User: Which surface of the DUF1540 domain-containing protein from Eubacteriales does this nanobody cover?

Target: MESTSSAVTMCATVLRVCPCELCVCDHENCQQVLVHTDNACCFRVGQQVCIEFSGAMTRSCPPQITADCVRPVNCCC

Starting nanobody: EVQLVESGGGVVQPGGSLRLSCAASGFTFSLHRMYWYRQAAGIERELIASINSGGSTNYVDSVKGRFTISRDNSENTMYLQMNSLRAEDTGLYYCARRVRIDGDIIILEMYWGQGTLVTVSS

Modelled complex:
């Protein structure tokens, strides 16, 4: 089944890096989102990333997601 | 109802150019970030470019410098100008927007158009 991967991509800018966690600014609406991911240390503040996840977000402040995959978007903008 | 209709695909030689269009209706186009994705046979759809409501763009490295995303909010239309096309650019190209569904939890989904086929024949 080709659709077993995450169906939702969040494009975002990294605001803060913590152990196993990224705080990002969601490009869609400038909302802060906490992203749980094992490879958080591979990213830096200001880096643009694509986050694949199930689409499910908690209603907390800020909302939290669990990433299936986080990868850099190599963008010059 | 929300509709996204892609057009402009076709067959082109390597090094050639195509311009794709995405006509949008059923939502306030000017307020939303819009996305271009592509899908080659046997591979998952991949994000290639996005553009926010104010015109700021993001690209993946594989298309940077060759593709230009733009939008015309007065026409509810997004464009992808593809230059210097290569065989690996062959695939089905989709425009998309993100949709938010509020319930007991928040669910985000991607709404896709039907796609337009781009074939770069060597």
């Amino acid at each position: 089944m080709e659709s077993t991967s995450s169906a939702v991509t969040m494009c975002a800018t990294v605001l803060r890096v913590c152990p196993c966690e990224l705080c990002v600014c969601d490009h869609e609406n400038c909302q802060q989102v906490l992203v749980h991911t094992d490879n958080a240390c591979c990213f830096r503040v200001g880096q643009q990333v694509c986050i694949e996840f199930s689409g499910a977000m908690t209603r907390s402040c800020p909302p939290q997601i669990t990433a299936d995959c986080v990868r850099p978007v190599n963008c010059c903008c | 109802e929300v509709q996204l209709v892609e057009s402009g695909g076709g067959v082109v030689q390597p090094g050639g150019s195509l311009r794709l269009s995405c006509a949008a209706s059923g939502f306030t186009f000017s307020l939303h970030r819009m996305y271009w994705y592509r899908q080659a046979a046997g591979i998952e759809r991949e994000l290639i470019a996005s553009i926010n409501s104010g015109g700021s763009t993001n690209y993946v490295d594989s298309v940077k410098g060759r593709f230009t995303i733009s939008r015309d909010n007065s026409e509810n239309t997004m464009y992808l100008q593809m230059n210097s096309l290569r065989a690996e650019d062959t695939g089905l190209y989709y425009c998309a927007r993100r949709v938010r569904i509020d319930g007991d939890i928040i669910i985000l989904e991607m709404y896709w158009g039907q796609g337009t086929l781009v074939t770069v024949s060597s």

Reply: It covers strands and loops around target Thr9, Asp26 to Glu28, and Phe53 to Arg59. Numbering is sequential along each chain and follows no antibody scheme. Every structure and every effect on binding here is computed, not measured. Each trial is made from, and compared with, the best design so far, called the parent sequence.

User: What happens with Gly54Arg, Asn58Phe and Leu108Phe in the binder?

Reply: The variant scores far below the parent sequence, which stays. In CDR2, Gly54 has no lasting contact and Asn58 only grazes target His27 and Gln48. In CDR3, Leu108 rests against target Phe53 and Met57, with a backbone hydrogen bond to Gly55. The variant cannot be placed reliably, and no single substitution can be blamed.

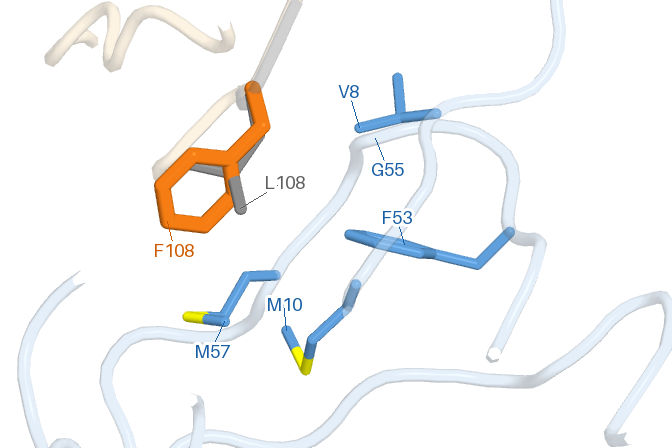
Leu108Phe near target Phe53, Gly55 and Met57, with the old side chain gray, the new one orange and target residues blue. Only one of the repeated predictions is pictured each time, with dashes for its possible hydrogen bonds; a bond that most other predictions lack is treated as absent in the text.

User: And Thr57Tyr, Asn58Trp and Arg98Tyr?

Reply: These are expected to reduce affinity sharply and are dropped. Binder Thr57 and Asn58 make little contact, but Arg98 in CDR3 forms a salt bridge with target Asp26 and lies against Glu28. Tyrosine cannot supply that positive charge, a plausible cost, though the new binding geometry is uncertain.

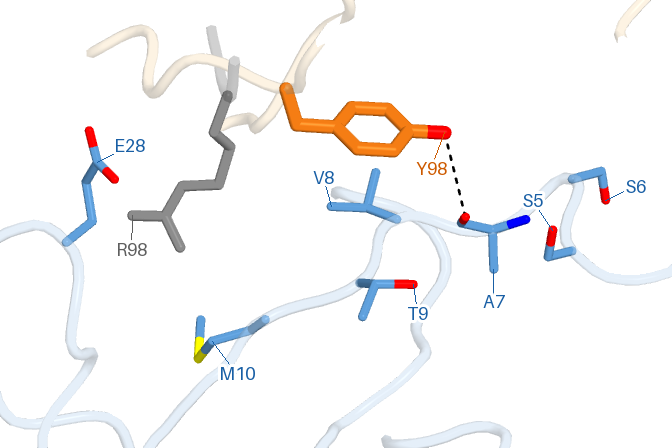
Arg98Tyr with target Val8, Thr9 and Glu28.

User: How do Tyr59Gln, Gly103Trp and Ile105Leu fare?

Reply: They score far below the parent sequence and are discarded. Binder Tyr59 and Ile105 only brush the target, while Gly103 makes a backbone hydrogen bond to target Arg59. Tryptophan might disturb a loop shape that glycine allows, but there is no dependable model of the variant to confirm it.

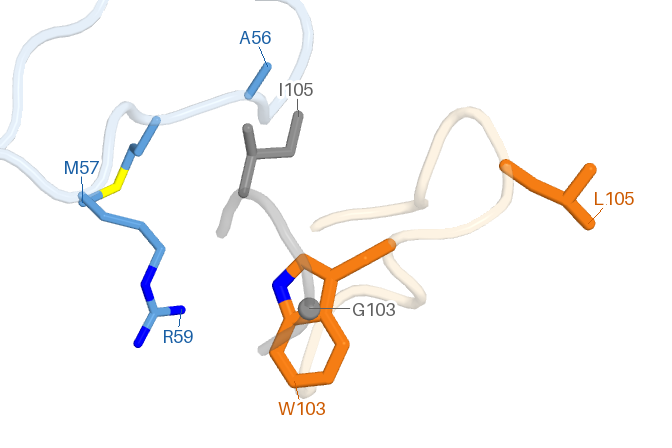
Gly103Trp and Ile105Leu, laid onto the parent sequence's pose, near target Ala56, Met57 and Arg59.

User: What about Met110Asn alone?

Reply: It is expected to reduce affinity, so methionine stays. This CDR3 residue lightly touches target Ala7, Val8 and Thr9, and the asparagine variant's contacts are unresolved. A shorter, polar side chain may be a poor match for that largely nonpolar spot.

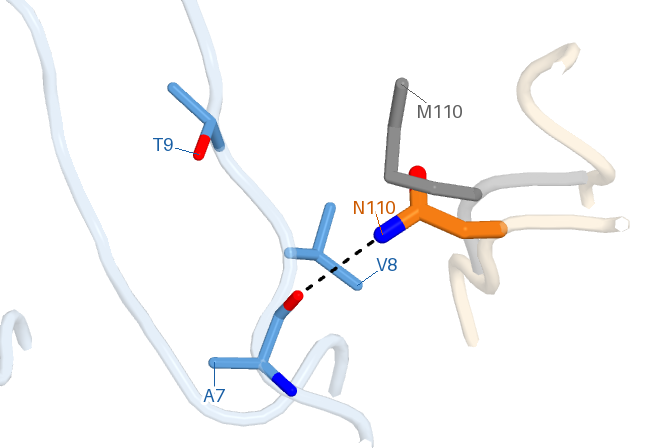
Met110Asn beside target Ala7, Val8 and Thr9.

User: What comes of Arg33Ser, Tyr35Phe and Thr57Ala?

Reply: This trial scores above the parent sequence, and all three substitutions carry forward. In CDR1, Arg33 leans on target His27, whereas Ser33 hydrogen-bonds to Glu28. Phe35 lacks the hydroxyl of Tyr35, loses its bond to Glu28 and just grazes target Thr9 and Cys11. Binder Ala57 gains a backbone-to-backbone bond with target Cys76, where threonine has no stable contact.

Elsewhere, binder His32 now bonds to Glu28, and binder Tyr59 settles against Cys76. Smaller side chains may let both loops seat better, but the credit belongs to the group.

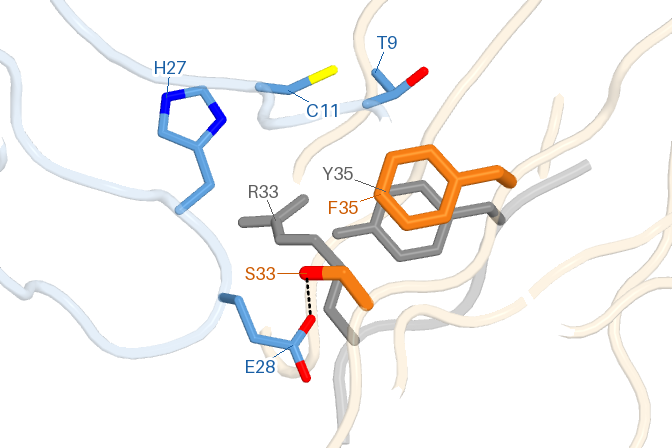
Arg33Ser and Tyr35Phe with target Thr9, Cys11, His27 and Glu28.

User: From there, what do Ser33Thr and Ile105Val do?

Reply: The pair is expected to reduce affinity and is not kept. Thr33 retains only the backbone bond to target Glu28, and Val105, like isoleucine, skims target Met57 and Arg59. Binder Ala57 and Tyr59 both lose their hold on target Cys76, suggesting a shift that reaches beyond the substituted sites.

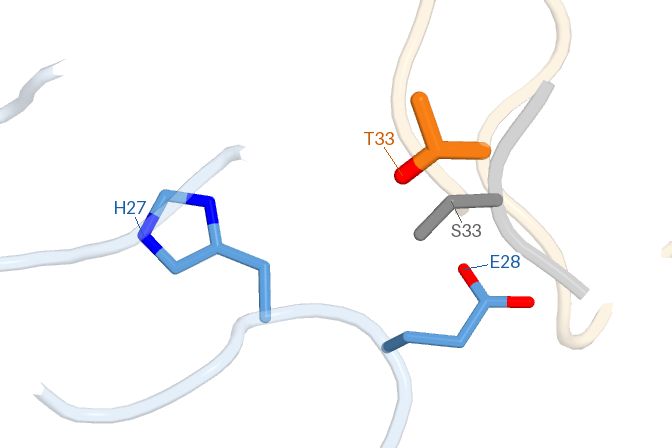
Ser33Thr beside target His27 and Glu28.

User: And Ser33Asn, Ala57Thr and Ile105Gly?

Reply: That combination scores far below the parent sequence, which stands. It alters the residues bonded to target Glu28 and Cys76 and puts a flexible glycine into CDR3. Any of these could matter, and no trustworthy arrangement emerges to tell them apart.

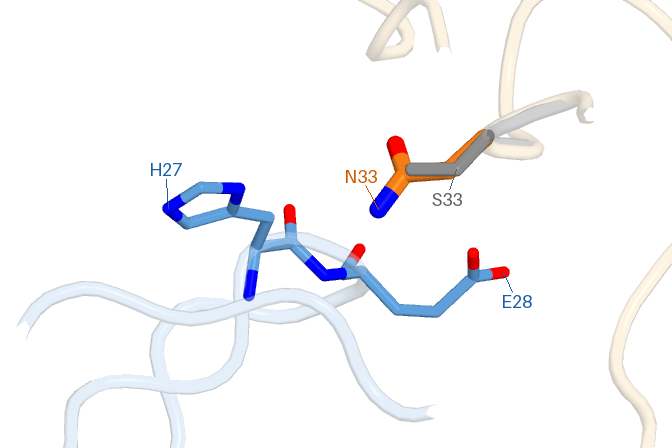
Ser33Asn, laid onto the parent sequence's pose, near target His27 and Glu28.

User: What does Arg100Met do?

Reply: It is expected to reduce affinity, so arginine remains. Arg100 in CDR3 has only a glancing contact with target Met57, and methionine has none that persists. The bond from binder Ala57 to target Cys76 also disappears. The local contacts do not explain the result well.

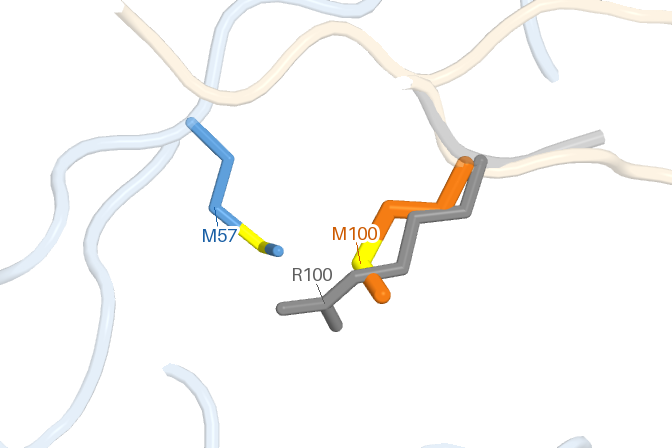
Arg100Met near target Met57.

User: How about Ile105Ser, Ile106Met and Met110Leu?

Reply: These score far below the parent sequence and are set aside. Ile105 is peripheral, but Ile106 pairs its backbone with target Met57 and presses against Met57 and Arg59. Binder Met110 by now rests on target Val8. Losing two β-branched isoleucines may loosen this extended stretch of CDR3, although the variant's position is too uncertain to tell.

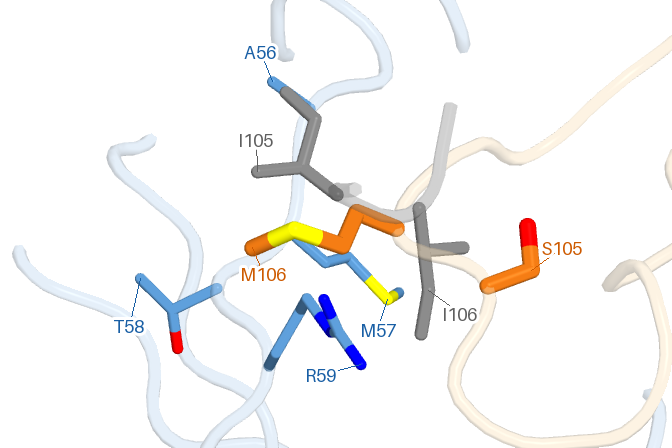
Ile106Met and Ile105Ser along target Ala56 to Arg59.

User: What about Ser33Thr with Asn58Phe?

Reply: Together they are expected to reduce affinity, and neither is kept. Binder Asn58 lies against target Val73, while Phe58 also reaches Cys50 and Arg71, and binder His32 gains packing with target Glu28. However, Thr33 again loses a hydrogen bond to Glu28, and both contacts with target Cys76 vanish. Those losses recur in both Ser33Thr trials, which casts suspicion on threonine without isolating it.

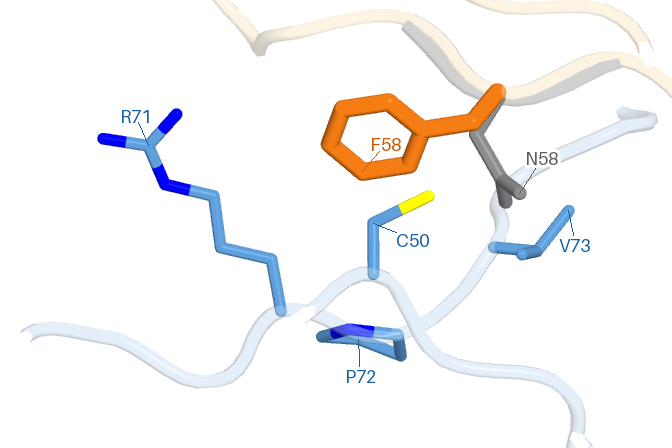
Asn58Phe, with the old binder laid onto the new pose, near target Cys50, Arg71 and Val73.

User: And Leu108Phe by itself?

Reply: It is expected to enhance affinity and joins the parent sequence. Phenylalanine keeps leucine's partners, target Phe53, Gly55 and Met57, along with the backbone bond to Gly55. The larger ring presumably fills this hydrophobic patch more fully. The first trial's poor result may therefore reflect the accompanying substitutions or the earlier background.

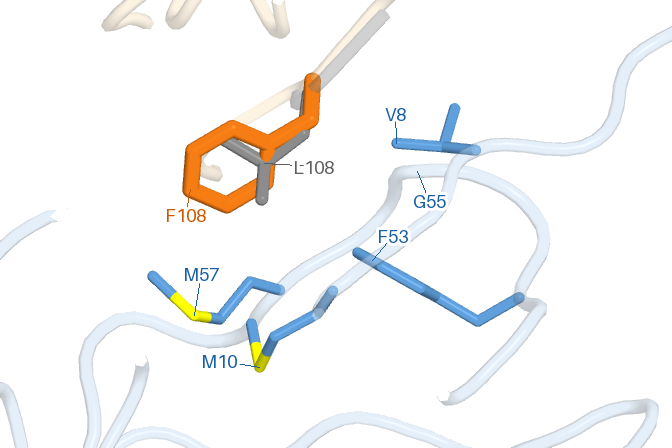
Leu108Phe among target Val8, Met10, Phe53, Gly55 and Met57.

User: What follows from Arg98Lys and Phe108Ile?

Reply: The variant scores far below the parent sequence and is dropped. Binder Arg98 bridges to target Asp26 and lies against Val8 and Glu28. Lysine keeps the charge but lacks arginine's broad hydrogen-bonding group, and isoleucine removes the ring beside target Phe53. Either loss could contribute, but the new contacts cannot be assigned.

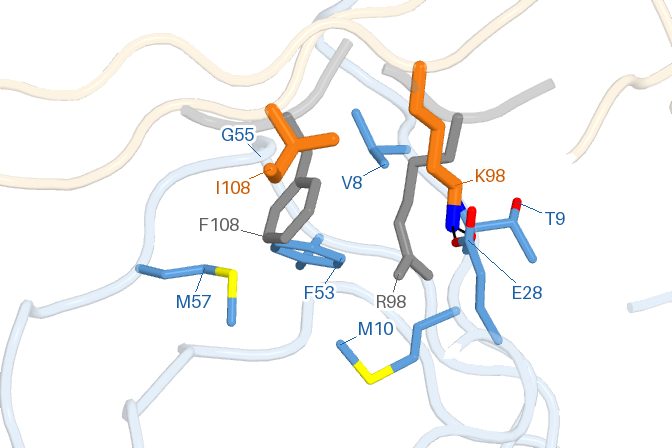
Phe108Ile and Arg98Lys with target Val8, Glu28, Phe53 and Met57.

User: How does Ala57Gln fare?

Reply: It scores below the parent sequence, so alanine stays. Binder Ala57 now only brushes target Asn74 and Cys75, and glutamine adds just a faint touch on Cys76. Meanwhile, binder Ser33 loses its backbone bond to target Glu28. The longer side chain may shift the binder while offering little in return.

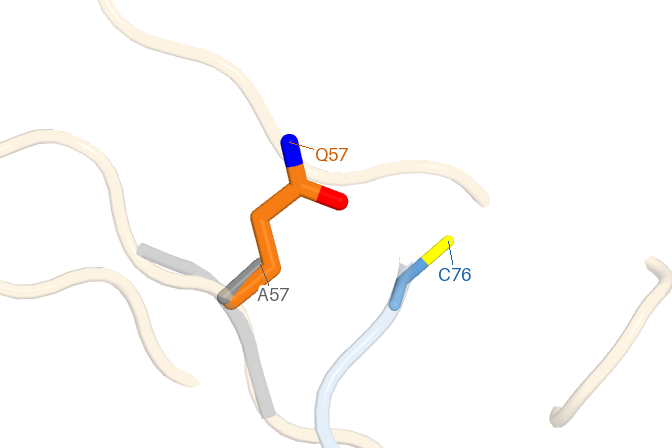
Ala57Gln near target Cys76.

User: And Ser33Trp, Phe35Asn and Met110Ile?

Reply: They are expected to reduce affinity greatly and are not carried forward. Ser33 bonds to target Glu28, Phe35 now sits against target Thr9, and Met110 against target Val8. Crowding from tryptophan or lost nonpolar packing could be responsible, though the variant has no well-defined placement.

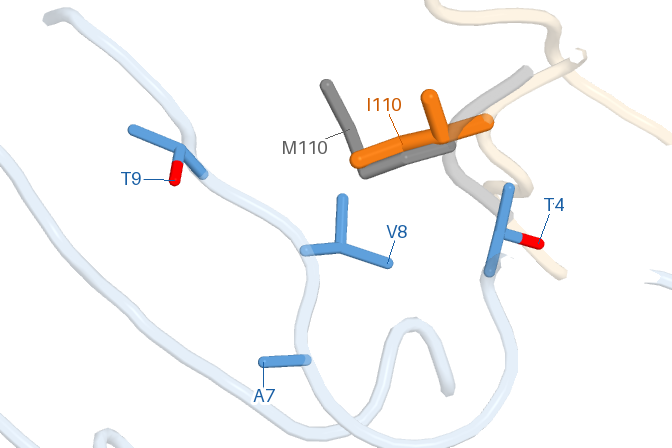
Met110Ile beside target Ala7, Val8 and Thr9.

User: What about Asn58Met, Ile107Leu and Phe108Tyr?

Reply: This trial scores about level with the parent sequence, which is retained. Met58 adds target His27 and Gln48 to asparagine's contact with Val73. Leu107 rests on target Gly55 where isoleucine rests on Ala56, and Tyr108 keeps phenylalanine's contacts. Other changes include a new salt bridge from binder Arg98 to target Glu28 and the loss of a close like-charge approach between binder Arg100 and target Arg59. The contacts do not explain why these apparent gains bring no net benefit.

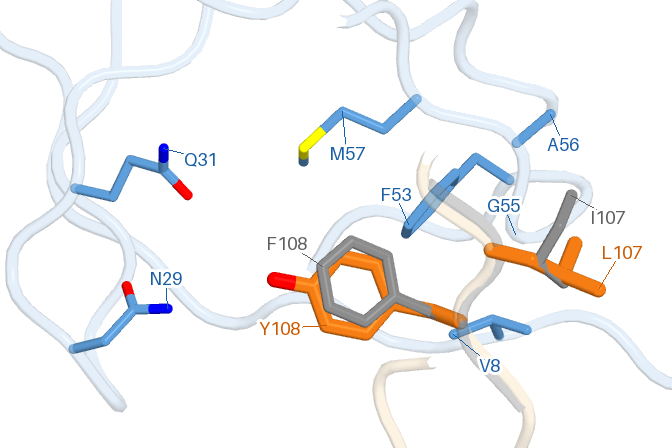
Phe108Tyr and Ile107Leu with target Phe53, Gly55, Ala56 and Met57.

User: What do Asn58Leu and Glu109Arg do?

Reply: The pair is expected to enhance affinity, and both enter the parent sequence. Where Asn58 meets only target Val73, Leu58 also fits against His27, Gln48 and Cys75. Binder position 109 merely grazes target Val8 before and after, and binder Ser33 trades its backbone bond to target Glu28 for packing. Leucine offers the more visible explanation, but the charge reversal at 109 may contribute.

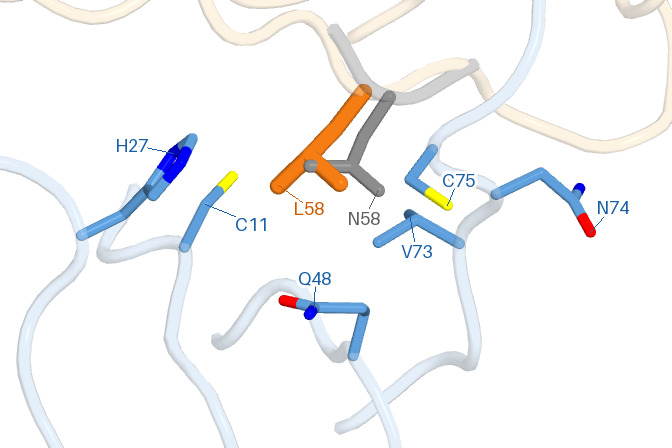
Asn58Leu among target His27, Gln48, Val73 and Cys75.

User: And Leu58Ser?

Reply: It scores below the parent sequence, so leucine stays. Serine keeps target Val73 but loses His27, Gln48 and Cys75. This lone substitution supports the inference that leucine's nonpolar bulk is useful here.

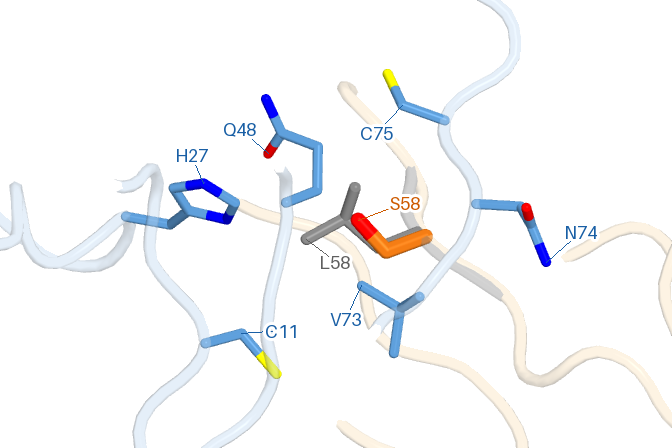
Leu58Ser among target His27, Gln48, Val73 and Cys75.

User: Which design is best overall?

Reply: The one carrying Arg33Ser, Tyr35Phe, Thr57Ala, Asn58Leu, Leu108Phe and Glu109Arg. It scores far above the starting nanobody, and its interface is predicted with moderate confidence.

Final sequence: EVQLVESGGGVVQPGGSLRLSCAASGFTFSLHSMFWYRQAAGIERELIASINSGGSALYVDSVKGRFTISRDNSENTMYLQMNSLRAEDTGLYYCARRVRIDGDIIIFRMYWGQGTLVTVSS

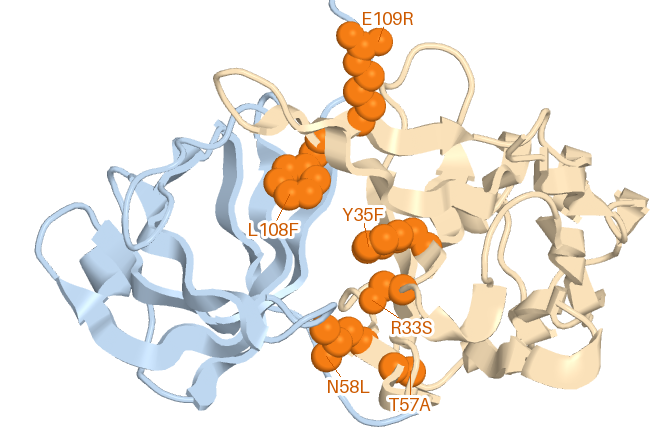
The whole final complex, with the target pale blue, the binder pale orange and side chains that differ from the start as orange spheres.

User: What does this target want from a binder?

Reply: The predictions favor a CDR3 that pairs its backbone with target Gly55 and Met57 through binder positions 108 and 106. Isoleucine provides packing at 106, and phenylalanine at 108 suits the patch of target Val8, Phe53 and Met57. Binder Met110 also covers Val8. Complementary charges flank this packing, with binder Arg98 meeting target Asp26 and Glu28, and binder Asp102 meeting target Arg59.

In CDR2, they favor a medium-sized hydrophobic residue such as leucine at 58, between a small Ala57 and a Tyr59 that engages target Asn74 and Cys76. In CDR1, they favor Ser33 beside target Glu28 and Phe35 against target Thr9, though these two are supported only as a group with Ala57. Binder His32 and framework Tyr37 add hydrogen bonds to Glu28 and Thr9, respectively.

Single substitutions argue against serine at binder position 58, glutamine at 57, methionine at 100 and asparagine at 110. Replacing Arg98, enlarging Ser33 or altering Gly103, Ile105 and Ile106 also looks unfavorable for predicted affinity, but that evidence comes only from combined substitutions.